# Mutating a minibinder against an XRE-family transcriptional regulator

The target is a Paenibacillaceae transcriptional regulator containing an XRE-family helix-turn-helix domain.

Target sequence: MFHERLKNLREERKIRQMDVASKIGIARTTYASYEQGFREPDQSTLLKIADFFKVDIDYLLGRADTPFSNPSSHDPLNDPEMQLFFKDWDKLSPERQEEVKAFMRAQLRIQEEINNHKK

The starting 64-residue minibinder: SNSEDEFRALMRRVIRRARANPDPAERRRFLRRIFEVPLGALVGDGVVSAEEAKRRVERLLALV

Co-folded model of the target and the binder:
Amino acid sequence: MFHERLKNLREERKIRQMDVASKIGIARTTYASYEQGFREPDQSTLLKIADFFKVDIDYLLGRADTPFSNPSSHDPLNDPEMQLFFKDWDKLSPERQEEVKAFMRAQLRIQEEINNHKK
Amino acid sequence: SNSEDEFRALMRRVIRRARANPDPAERRRFLRRIFEVPLGALVGDGVVSAEEAKRRVERLLALV
């Protein structure tokens, strides 16, 4: 489970084993052995892997079914600093609030339309 | 509020979309737009200073 999840996380992001290994400070062959199931990382290396992929360590270990099940440090929406974005929202007029939401919906819709045209 | 709940739900969708993009520079540009427009609205309405809005954008980009 760990080695499969690790490989899937990397492949979904379309990055090389060397890119992950370089970022977390280990040899590429050592990282490859983690994906192949030959070795398991120590706790320090496992934490670096979780930080790199922005996922819960429990997800990597198979204790959770979702990558962001609830450690505040890895889920940006649960981080107290995310309140910097939501802070003062109620001080905008209702009209301005709706304009901001419409902008965000438009950005998401543009990305979906780009994906549909690539088919 | 109901409006704030919608705002939070939209941000969740934005983060999922950004994390699906493998290009780090494009993720950062997309997220910067998403943070700057709403925070710019606060500046335009005089709720926060331009300096504070810039500070919040950089803190948020480092978070995500």

The site is the target's largely helical stretch from H74 to N115, which mixes hydrophobic, polar and charged side chains. None of these binders was made or tested; all structures and binding effects are predictions. Each mutant is compared with the working design, the best binder so far.

## 1. S3→E and L60→I

Problem: Do S3→E and L60→I make this binder stickier to the target?

Solution: No, it is predicted to be about equally sticky. Binder position 3 loses hydrogen bonds to target Q97 and K101, while I60 keeps target M82 but loses L84 and F85. A new salt bridge from binder E6 to target R105 may compensate.

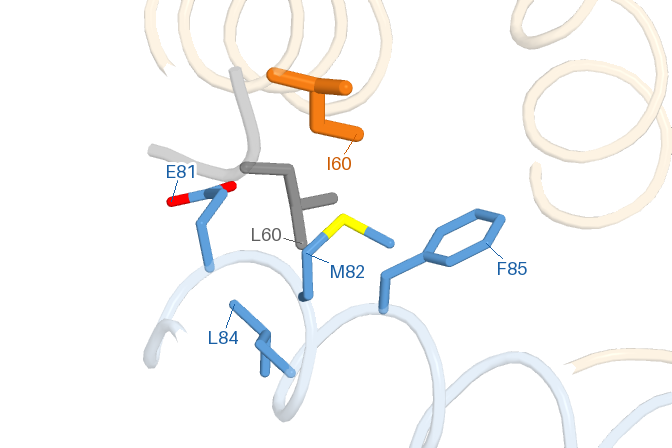
L60→I, with the old side chain gray, the new one orange and target E81, M82, L84 and F85 blue. Here and below, any dashes link polar atoms that lie close in one sampled model; the text goes by what most predictions agree on, which may be fewer bonds.

## 2. F35→N and L42→Y

Problem: Predict the effect of F35→N and L42→Y on complex formation.

Solution: It is predicted to be essentially unaffected. Binder N35 nearly loses target F85, while Y42 adds packing against target W89 and a hydrogen bond to the F85 backbone. Loss and gain may cancel.

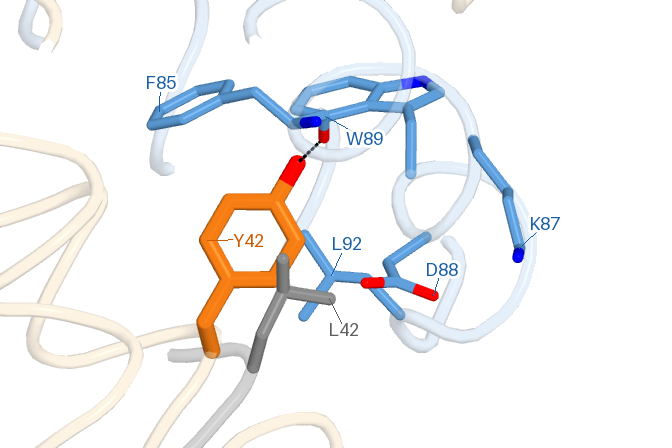
L42→Y beside target F85, D88, W89 and L92.

## 3. F30→L and R33→M

Problem: Would F30→L and R33→M be worth keeping for binding?

Solution: Not especially; predicted binding barely changes. The binder's smaller L30 only grazes target Q107, but M33 settles against target F103, perhaps trading one contact for another.

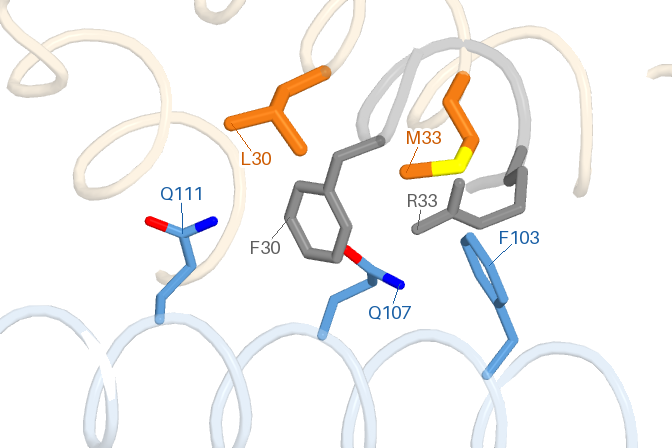
R33→M and F30→L near target F103, Q107 and Q111.

## 4. L60→F

Problem: Does L60→F make the binder stickier?

Solution: No, its modelled stickiness is about the same. Like isoleucine, binder F60 retains target M82 and gives up L84 and F85, suggesting that this position accepts several hydrophobic shapes.

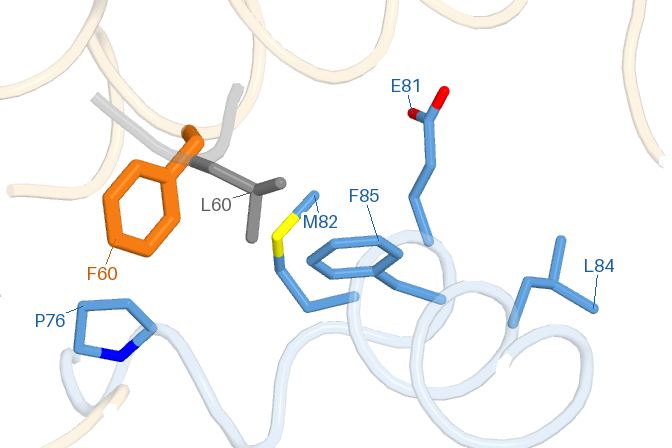
L60→F near target M82, L84 and F85.

## 5. R17→S and R56→Q

Problem: Predict how R17→S and R56→Q affect complex formation.

Solution: Little change is predicted. Binder position 17 loses its packing on target Q111, and position 56 gives up a salt bridge to target D88 and a hydrogen bond to the L84 backbone. These contacts seem dispensable, or are offset by new ones elsewhere.

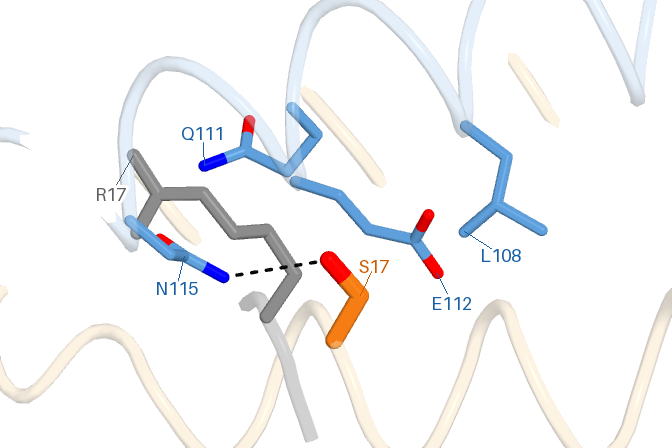
R17→S near target L108, Q111, E112 and N115.

## 6. E6→P and L63→Q

Problem: If adopted, would E6→P and L63→Q be worth keeping?

Solution: No, predicted binding declines, and the binder shifts on the target. Binder position 6 loses its salt bridge to target K101, while Q63 loses target D79 and M82. Proline may also disturb the binder's first helix, but neither mutation can be singled out.

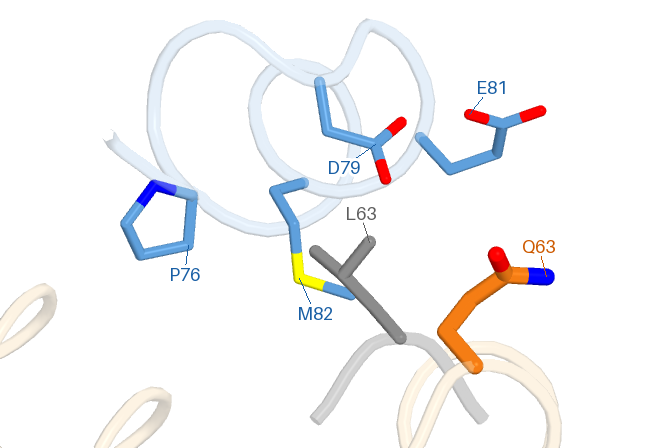
L63→Q near target D79, E81 and M82.

## 7. R8→S

Problem: Is the binder stickier with R8→S?

Solution: No, it is predicted to be less sticky. Binder R8 hydrogen-bonds to target Q83 and lies against F86. Serine seems too short to do either well.

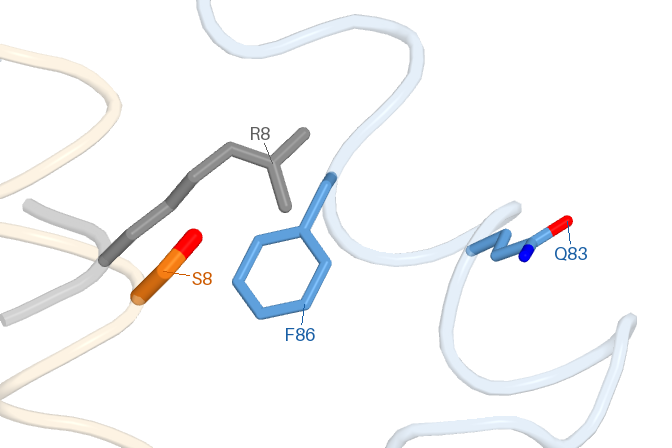
R8→S beside target Q83 and F86.

## 8. F7→W and R8→Y

Problem: Predict the outcome of F7→W and R8→Y for complex formation.

Solution: It is expected to stay about the same. Binder W7 trades target F85 for Q97 and K101. Unlike serine, binder Y8 preserves the contacts with target Q83 and F86, suggesting that reach matters more than charge here.

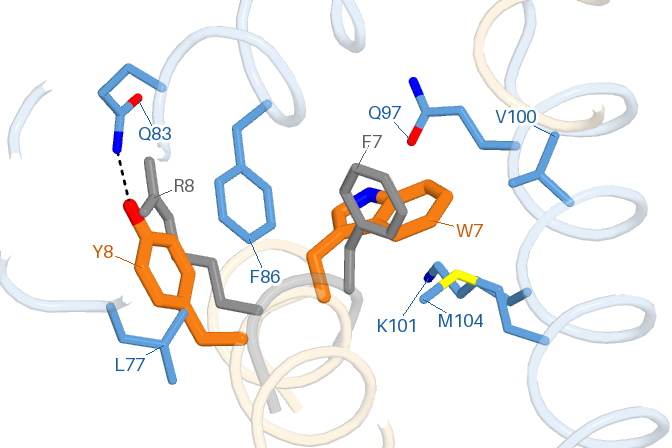
F7→W and R8→Y among target L77, Q83, F86, V100 and M104.

## 9. L42→F

Problem: Would L42→F be worth keeping for binding?

Solution: Yes, predicted binding improves, and this mutant replaces the starting binder as the working design. On the binder's second helix, F42 keeps leucine's contacts with target D88 and L92 and also reaches F85 and W89. The larger ring probably fills this aromatic patch better. Tyrosine reaches it too in mutant 2, where its hydroxyl or F35→N may mask a benefit.

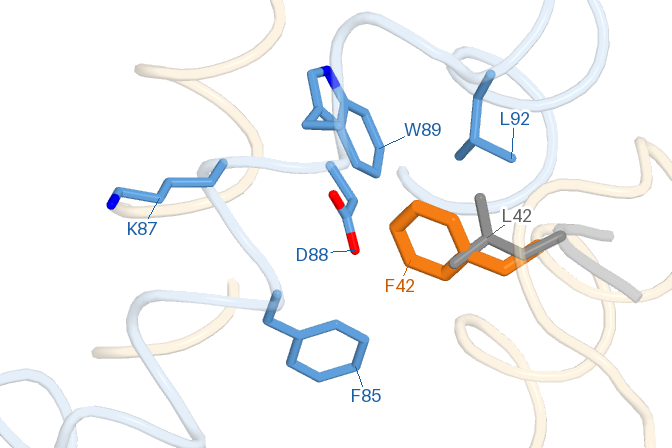
L42→F beside target F85, D88, W89 and L92.

## 10. V37→A and D45→Q

Problem: Do V37→A and D45→Q make the binder stickier?

Solution: No, predicted stickiness is similar. Binder A37 still meets target F103. Binder Q45 loses the salt bridge to target R96 but keeps packing on L92 and R96 and a hydrogen bond to the S93 backbone, which may suffice.

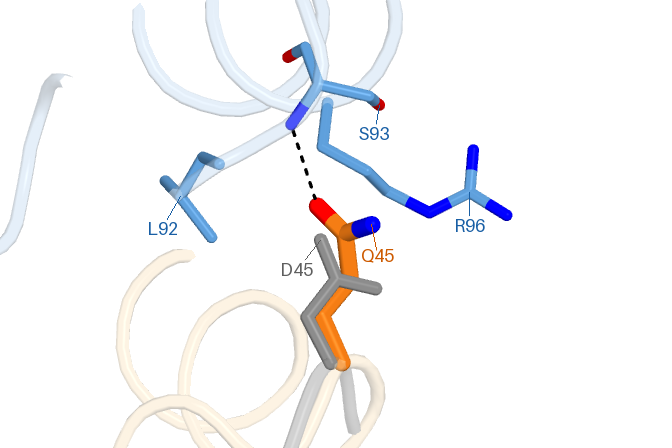
D45→Q beside target L92, S93 and R96.

## 11. R8→K and F42→L

Problem: Predict what R8→K and F42→L do to complex formation.

Solution: It is predicted to be disfavoured. Binder K8 still rests on target F86, whereas L42 loses target F85 and W89. Given mutant 9, removing the ring is the likely cause, though lysine may contribute.

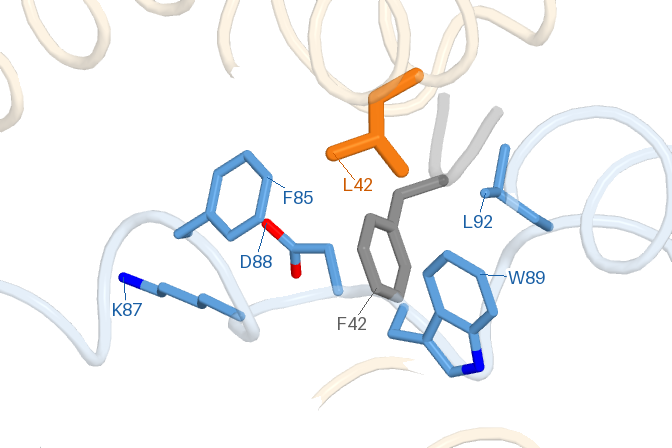
F42→L beside target F85, D88, W89 and L92.

## 12. S1→K

Problem: Is S1→K worth adopting for binding?

Solution: No, computed binding weakens. The binder's terminal S1 hydrogen-bonds to target D90. Lysine, despite its complementary charge, makes no lasting contact, perhaps because it is too long and mobile.

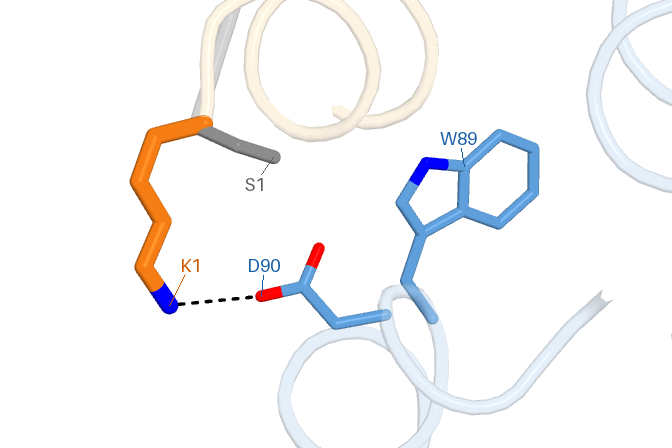
S1→K near target W89 and D90.

## 13. E4→Q

Problem: Does E4→Q make the binder stickier?

Solution: No, it is modelled as about equally sticky. Binder Q4 removes a negative charge near target D90 and hydrogen-bonds to both D90 and the F86 backbone. Relieving that repulsion is apparently not enough.

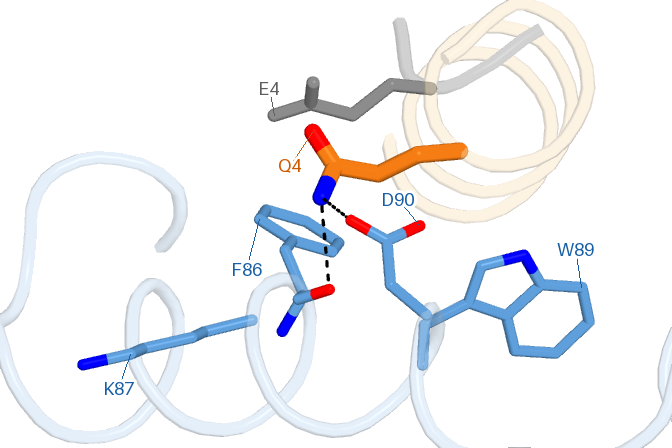
E4→Q beside target F86, W89 and D90.

## 14. V47→S

Problem: Predict the effect of V47→S on complex formation.

Solution: It is expected to be disfavoured. V47, in a binder loop, nestles against target D88 and K91, while serine keeps only K91. Valine's branched hydrocarbon probably covers the nonpolar stems of these charged residues better.

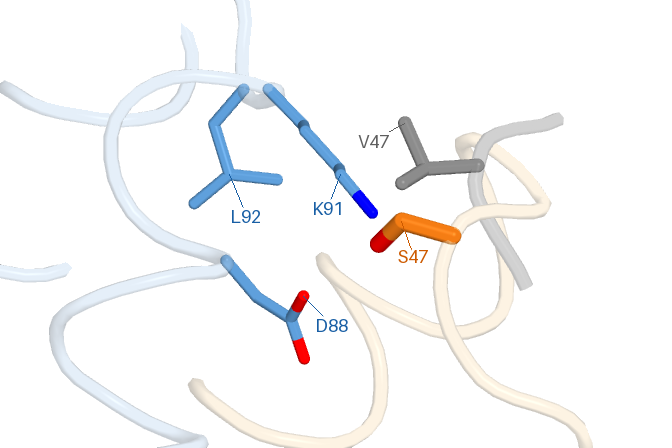
V47→S near target D88, K91 and L92.

## 15. E4→R and P38→A

Problem: If adopted, would E4→R and P38→A be worth keeping?

Solution: Yes, predicted binding improves, and both join the working design. Binder R4 keeps packing on target F86 and W89, hydrogen-bonds to the F86 backbone, and replaces repulsion from D90 with a salt bridge that glutamine cannot make. Binder A38 keeps target F85 and loses V100, but removing proline may steady the binder's second helix. Either mutation, or both, could be responsible.

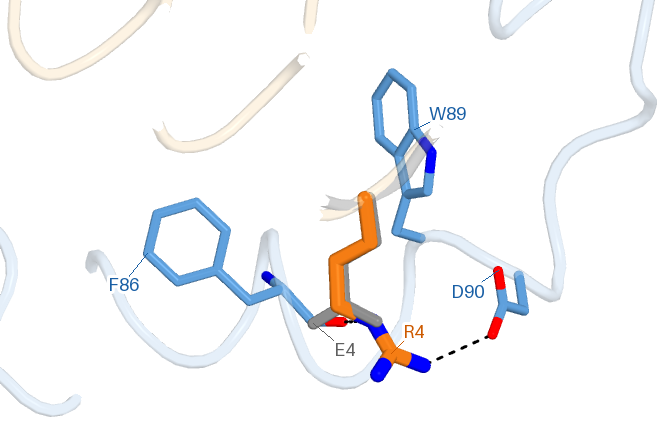
E4→R beside target F86, W89 and D90.

## 16. F30→Y and R56→L

Problem: Do F30→Y and R56→L make the binder stickier?

Solution: No, it is predicted to be far less sticky. Binder Y30 loses phenylalanine's packing on target Q107 and Q111. Binder R56 now bridges to target E81 and rests on L84, whereas leucine merely brushes E81. Mutants 3 and 5 tolerate similar losses, so contacts alone do not explain so large a drop.

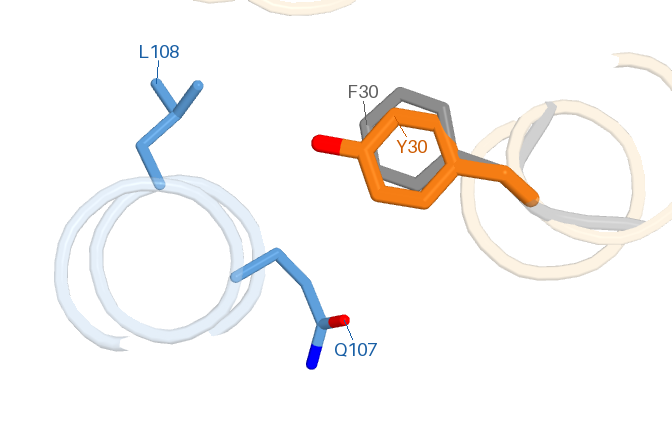
F30→Y near target Q107 and L108, with the old binder laid onto the new pose.

## What the target wants

The best design carries E4→R, P38→A and L42→F, and is predicted to bind far better than the starting binder.

Final sequence: SNSRDEFRALMRRVIRRARANPDPAERRRFLRRIFEVALGAFVGDGVVSAEEAKRRVERLLALV

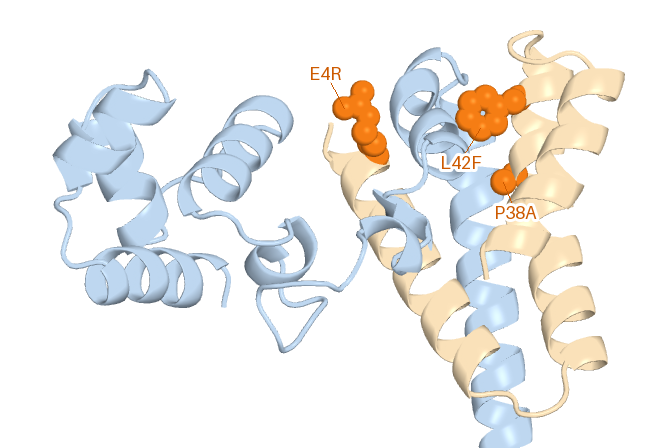
The final complex, with the target pale blue, the binder pale orange and side chains changed from the start as orange spheres.

In the model, binder F7, L10, M11, F35, F42 and L60 form a hydrophobic face against target M82, F85, F86, W89 and M104. The predictions most clearly favour phenylalanine at binder position 42. Around this core, they favour serine over lysine at 1, a long or aromatic side chain at 8, valine over serine at 47, and, as a pair, alanine at 38 with arginine at 4 facing target D90.

Binder position 60 appears to accept varied hydrophobic residues. The predictions argue against returning to leucine at 42, against E6→P with L63→Q, and most strongly against F30→Y with R56→L.